Student: A proline sits in a loop at this site, next to a sheet of largely hydrophobic strands. What protein is this?

Tutor: The target is a bacterial protein containing the N-terminal domain of the ATP synthase F1 delta/epsilon subunit. All structures and binding outcomes here are computed, not measured.

Student: The target sequence is MAVTFHLEILTPNGSELDEQVVSIVAPGELGYLGVLANHAPLITTLSIGDLKVTFEGNREKHYRITGGILKVARNEAVLLTESIEESGE

The starting binder, our first parent sequence, is SLKKKLKKKIYKKLIKFYKKLKKKGYKKLIKKFHRKFFGPDKNSEVVLNPNGGPSADPNQDPFDPSLAVSLEDLMKEFEEALKKA

In silico complex, binder last:
Amino acid sequence: MAVTFHLEILTPNGSELDEQVVSIVAPGELGYLGVLANHAPLITTLSIGDLKVTFEGNREKHYRITGGILKVARNEAVLLTESIEESGE
Amino acid sequence: SLKKKLKKKIYKKLIKFYKKLKKKGYKKLIKKFHRKFFGPDKNSEVVLNPNGGPSADPNQDPFDPSLAVSLEDLMKEFEEALKKA
């Protein structure tokens, strides 16, 4: 049983993802940053780039985002971005 | 200071995102944005991650306590910045 956290991705058009996930790898300004369950509280800005989301069962999805802001606290993450597209695979 | 620079980057992006929400008139989404980003406990602190800066502390798991901010203060400063924008 994997330890998960709640991820919600918001754009100006609404909630694009609202799920329990195992990990994310997000495009930080100086490089990619990883977030696992129970990550310490943080807020950071993100660049345009690729977002990898790993779900239970080792299922991965890849997205392209146009930058934004990530806040992590209390086993929840909210990612704000202008737009997001699933990049395949 | 680094804290002030990181706050300014965050507020600029938050204001841009918020203005697009307001333009579309999605009241429920605006409430969700506010709840998710500034909640659930406004007295809790988050650390501003300097991932966009060159001065990350190599001896800590990327967080510098001098960069901690309460969510209540962040929200108040965001709202003040929004009035000026």

My colleague thinks F17M, F33W and V47I together weaken binding. Is that true?

Tutor: Yes, predicted binding is far weaker. In the binder's first helix, F17 lies against target L10, T11, P12, L80 and T81, whereas methionine keeps only L80 and T81. W33, in the second helix, extends from L80 into the vacated area, and I47, in the strand, loses a backbone hydrogen bond to target P41. Tryptophan may be a poor stand-in for the lost ring, but the replacements can't be judged separately.

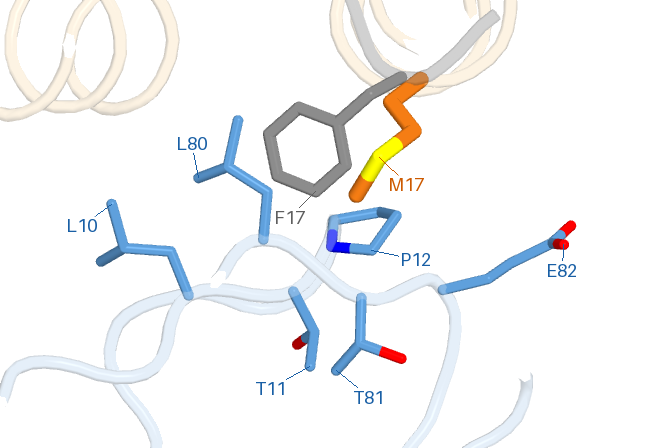
F17M near target L10, P12 and L80, with the old side chain gray, the new one orange and target residues blue. Here and below, any dashes link polar atoms that lie close in one sampled model; only those that persist from model to model count as bonds in the text.

Student: With N49V, just after the binder's strand, is binding tightened or loosened?

Tutor: Seemingly neither, in the prediction. Valine keeps the backbone hydrogen bonding to target I43, adds a bond to T44, and touches L42 and T44. The main chain probably matters most here. The parent sequence stays.

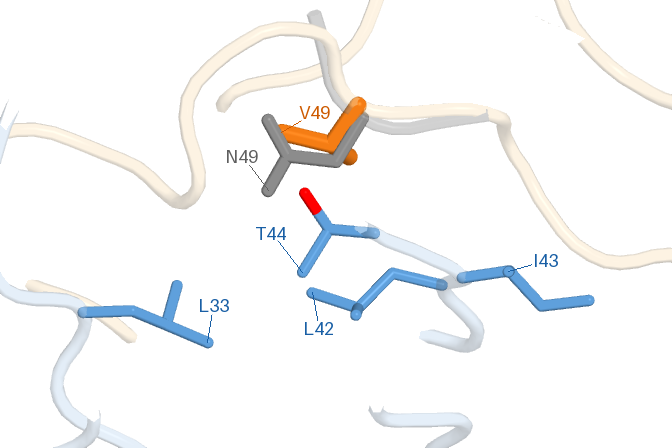
N49V beside target L42, I43 and T44.

Student: Is binding better after L14Y, or not?

Tutor: It's predicted to be worse. Leucine in the first helix rests on target I69, while tyrosine only grazes I69 and L80. Binder F17 also loses target L10, so the larger, more polar ring may disturb its neighbors.

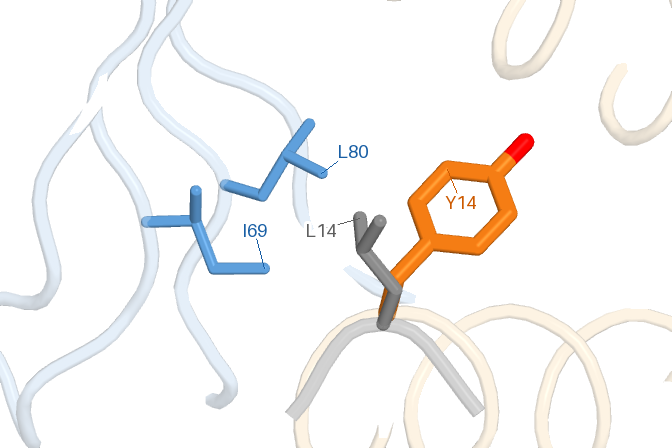
L14Y with target I69 and L80.

Student: Describe the change in predicted affinity from L14H, K16R and V47M.

Tutor: Predicted affinity falls. H14 still meets target I69, and M47 retains the strand's backbone bonds. In the first helix, R16 gives up a marginal contact with target E82, while binder K32 stops packing against target E8. Histidine may suit hydrophobic I69 less than leucine does, though it isn't tested alone.

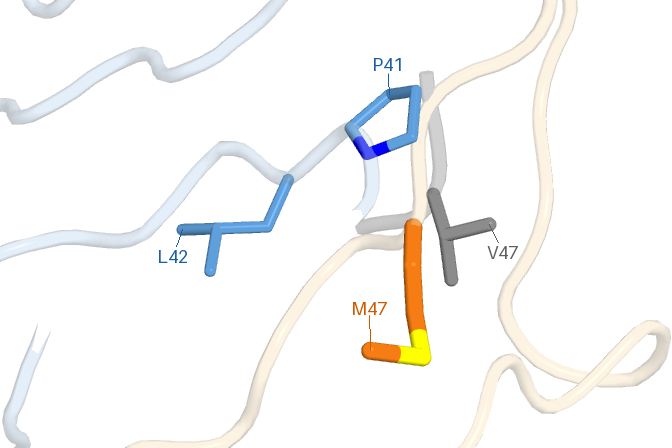
V47M next to target P41 and L42.

Student: Is the variant with K24E, L29A and G52K an improvement or a regression?

Tutor: A large predicted regression, with no reliable bound arrangement. In the parent sequence, K24 of the first helix touches target P12 and hydrogen-bonds to N13, L29 of the second meets G14, and loop residue G52 skims E29. Losing cover over the P12 loop could matter, as could a stiffer binder loop, but the cause is uncertain.

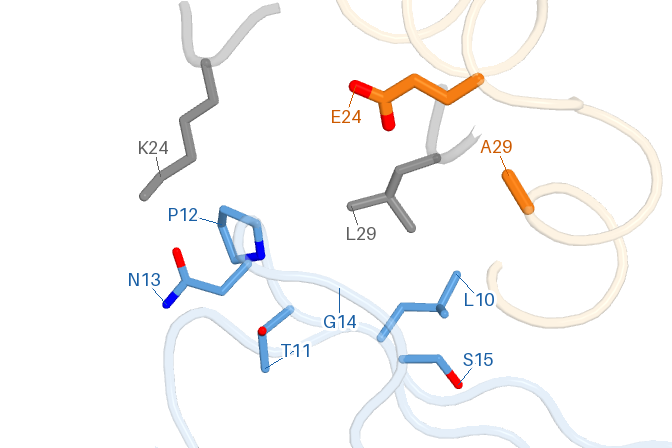
L29A and K24E near target P12, N13 and G14, with the variant laid onto the earlier pose.

Student: Would G39K and S44T hurt the binder's grip?

Tutor: Yes, they are expected to weaken it. Both lie in the loop before the strand. G39's backbone bond to target K71 disappears, as does S44's faint contact with R74. Lysine may not adopt glycine's backbone shape, and it adds positive charge to a loop facing K71 and R74.

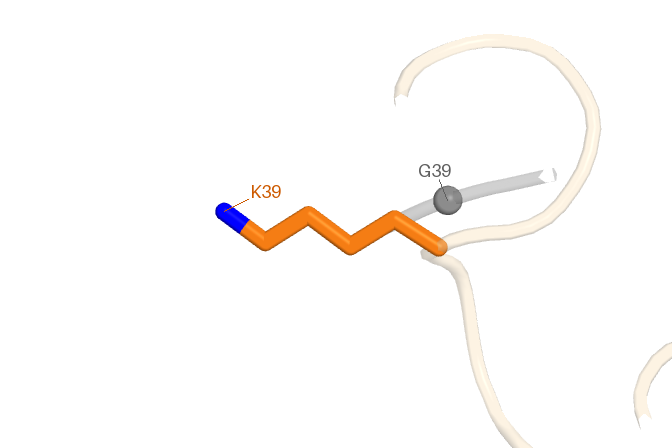
G39K, with no target residue close enough to be drawn.

Student: Is my colleague right that Y26E with P54Y binds more poorly?

Tutor: No, it is predicted to bind more strongly and becomes the parent sequence. Between the first two helices, E26 gives up tyrosine's contact with target N13. In the loop after the strand, Y54 settles against target L30, which proline only brushed. Covering that leucine could help, but neither replacement is isolated.

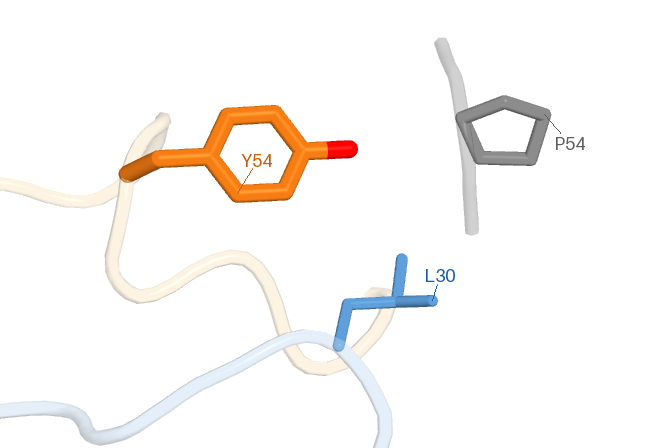
P54Y beside target L30, with the old binder laid onto the new pose.

Student: Do I10L, H34L and N49V tighten or loosen binding?

Tutor: Neither, by the look of the prediction, so they are dropped. In the first helix, the new leucine reaches target I69 as well as I43. Position 34, in the second helix, makes no lasting contact either way. V49 touches target L42 but loses the T44 bond this parent sequence has, so gains and losses may cancel.

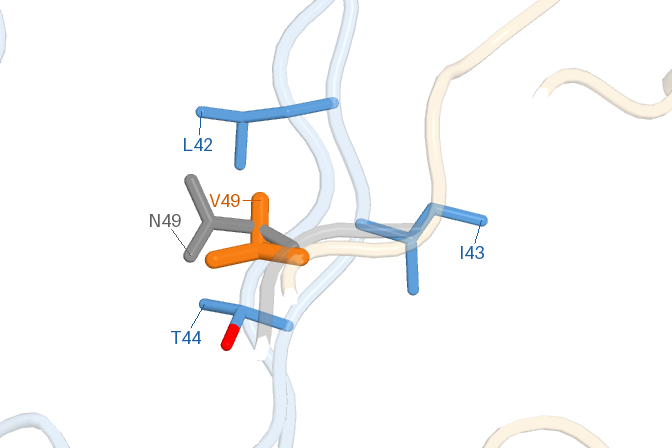
N49V with target L42, I43 and T44.

Student: And is binding better after I10L, N51G and Y54P?

Tutor: Better, yes, as modelled, and all three carry forward. Binder L10 now spans target I43, T45 and I69. In the loop, G51 extends its backbone bonding to take in target E29, L30, G31 and T44, perhaps because glycine can approach closely and bend freely. Restoring P54 removes the tyrosine's contact with L30, but binder P50 now lies there. The credit belongs to the set.

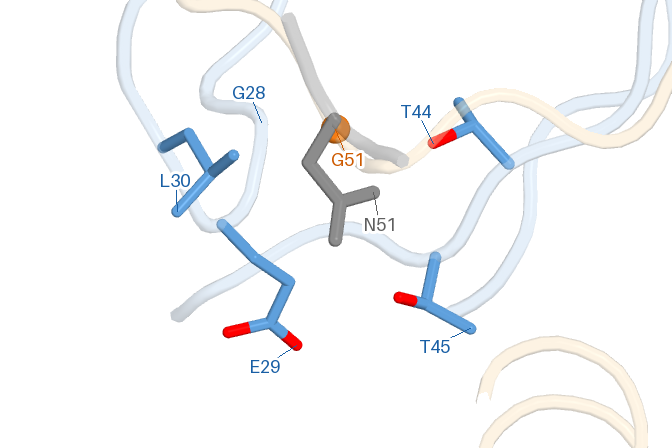
N51G among target E29, L30 and T44.

Student: How does predicted affinity change with N49V alone in this parent sequence?

Tutor: It holds steady, and N49 stays. Valine keeps the backbone bonds to target I43 and T44 and trades packing on T44 for L42. Binder G51 loses its bonds to E29 and G31 at no evident cost, so those may be dispensable.

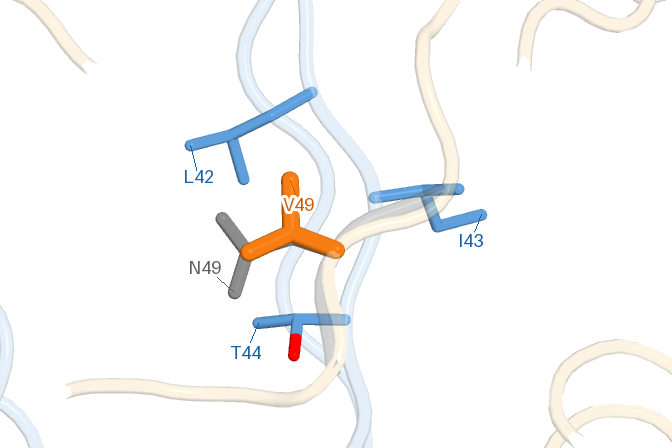
N49V against target L42, I43 and T44.

Student: Are K20F, L21F and F37Y an improvement or a regression?

Tutor: A large regression, the predictions say. In the first helix, F20 still touches target P12 and E82 but cannot form lysine's salt bridge to E82. F21 spreads from P12 onto T11 and L80, while binder F17 loses target L10 and T11. In the second helix, Y37 keeps phenylalanine's packing, but hydrogen-bonds to the backbone of I69 in place of K71. Crowding and the lost charge pair are plausible causes.

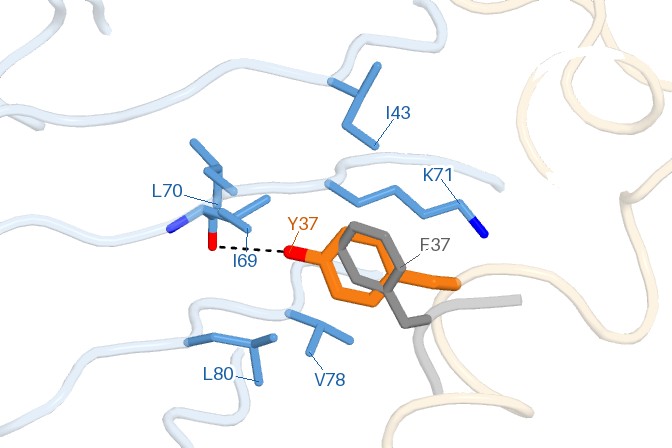
F37Y amid target I43, I69, K71 and L80.

Student: Would L10I, V46I and V47I hurt the grip?

Tutor: Yes, predicted binding weakens. Binder I10 retreats to target I43 alone, releasing T45 and I69. In the strand, I46 adds target K71 to valine's contacts with P41, L42 and I43, and I47 keeps its backbone bonds, but binder L48 loses I43. Leucine's reach at position 10 may matter, although I10L in other company brought no gain earlier.

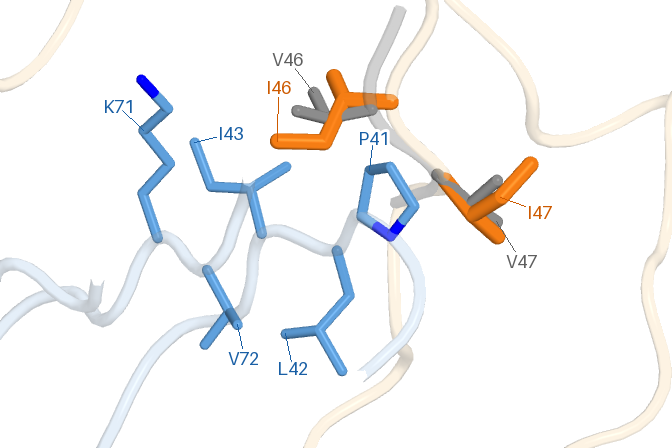
V46I and V47I along target P41, L42, I43 and K71.

Student: My colleague expects F37M to bind more poorly. What is your opinion?

Tutor: It is predicted to bind more strongly, and M37 joins the parent sequence. Phenylalanine packs against target I43, I69, K71 and L80. Methionine keeps just L80 and the backbone bond to K71, while binder V46 gains contact with K71. The contacts alone don't explain the gain, but a slimmer, flexible side chain may let its neighbors settle.

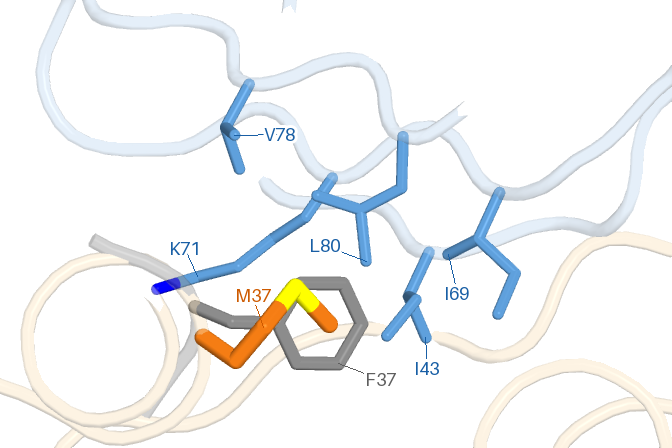
F37M with target I43, I69, K71 and L80.

Student: With K32R, F38M and G52N, is binding tightened or loosened?

Tutor: Loosened, going by the prediction. In the second helix, R32 keeps the salt bridge to target E8 and adds one to D18 but leaves target L10, and position 38 still only skims K71. Loop residue N52 gains packing on L30. Meanwhile binder M37, V46 and L48 lose contacts with target L80, K71 and I43, respectively. Exposed salt bridges may not repay lost packing.

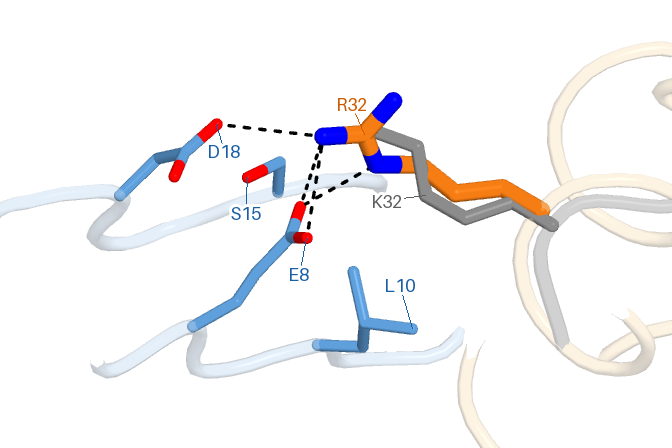
K32R near target E8, L10 and D18.

Student: Is binding better after K24N and K36R, or not?

Tutor: It's predicted to be far worse, and neither new residue holds a steady contact. K24 had engaged target P12 and N13. K36, in the second helix, had paired with E8, rested on V78 and bonded to K71 through the backbone. Arginine preserves the charge and asparagine can hydrogen-bond, so length and shape may count, though either replacement could be responsible.

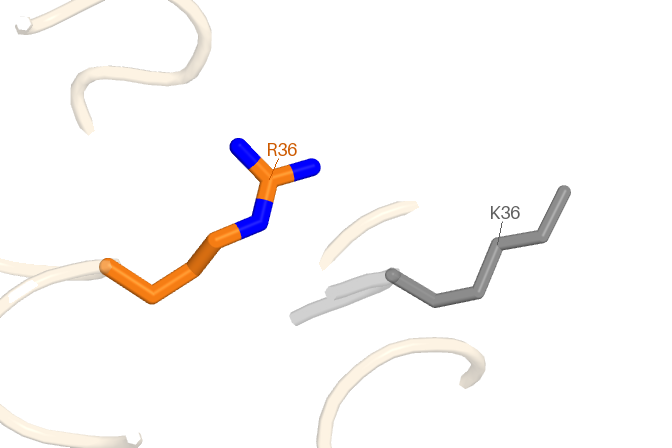
K36R, with the old binder laid onto the new pose and no target residue close enough to be drawn.

Student: Describe what P58L does to predicted affinity.

Tutor: It holds steady, and proline stays. In the binder's long loop, both side chains lie against target G34 and L36, so either nonpolar shape seems adequate.

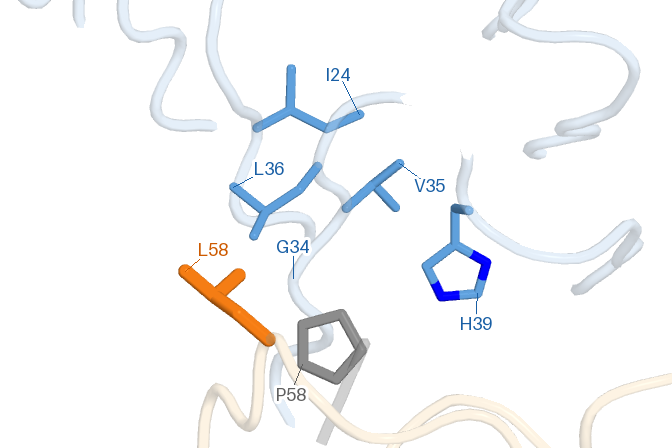
P58L beside target G34 and L36.

Student: Is L21V with L71Y an improvement or a regression?

Tutor: A large predicted regression. The shorter V21 hardly reaches target P12, where leucine sat firmly. In the binder's third helix, Y71 touches target K71 as leucine did, but binder M37 loses its K71 bond and L80 contact, and V46 loses K71. A gap at one site and crowding at the other could both contribute.

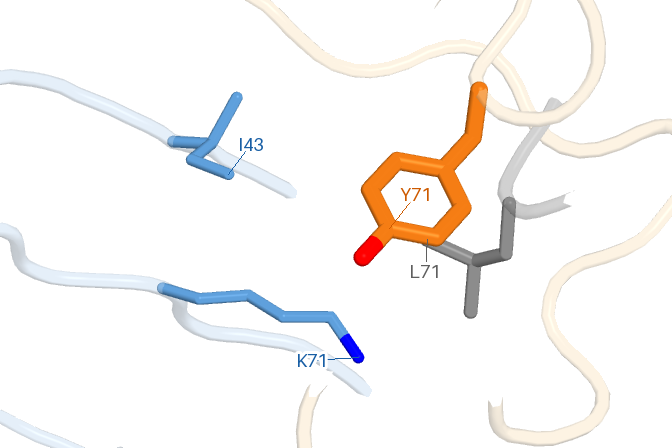
L71Y near target I43 and K71.

Student: Would P40N and L48K hurt the grip?

Tutor: Yes, predicted binding weakens greatly, and the binder shifts position. Loop residue P40 had only a glancing contact with target R74, which asparagine lacks. K48, just past the strand, abandons target I43, and binder V46 loses L42 and I43. A charge probably suits that hydrophobic surface poorly, though removing proline may also loosen the loop.

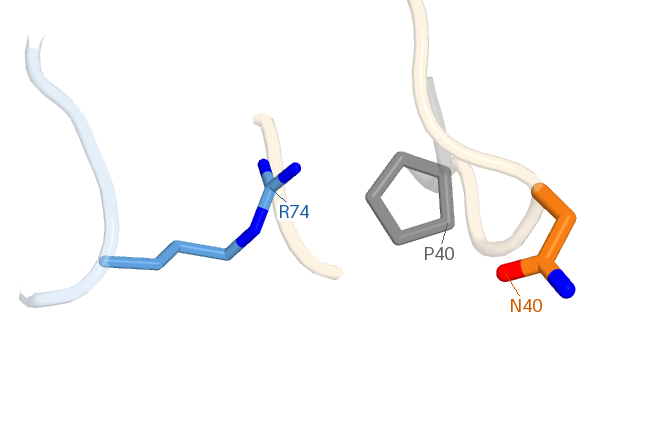
P40N near target R74.

Student: Which design comes out best overall?

Tutor: The one carrying I10L, Y26E, F37M and N51G, with a confidently modelled interface and far better predicted binding than the start. Its sequence is SLKKKLKKKLYKKLIKFYKKLKKKGEKKLIKKFHRKMFGPDKNSEVVLNPGGGPSADPNQDPFDPSLAVSLEDLMKEFEEALKKA

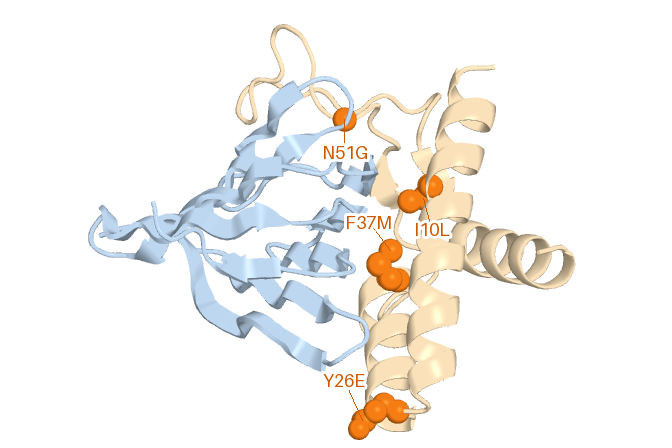
The final complex, with the target pale blue, the binder pale orange and side chains that differ from the start as orange spheres.

Student: So what does this target want from a binder?

Tutor: The predictions favor a hydrophobic core: binder L10 and L14 over target I69, F17 across target L10, P12 and L80, L21 on P12, and V46 and L48 on I43. Flexible methionine does better than phenylalanine at binder position 37, the only gain traced to a single replacement.

They also favor backbone pairing from binder V47 and N49 to target P41 and I43, then a glycine at 51 beside L30. Around the rim, the best design keeps lysines: K20 for target E82, K24 for N13, and K32 and K36 for E8. Binder positions 49 and 58 tolerate the nonpolar alternatives tried.

The predictions argue against tyrosine at 14. More tentatively, since these replacements came in groups, they discourage losing the ring at 17, resizing L21, replacing the rim lysines or G39, and putting a charge against target I43.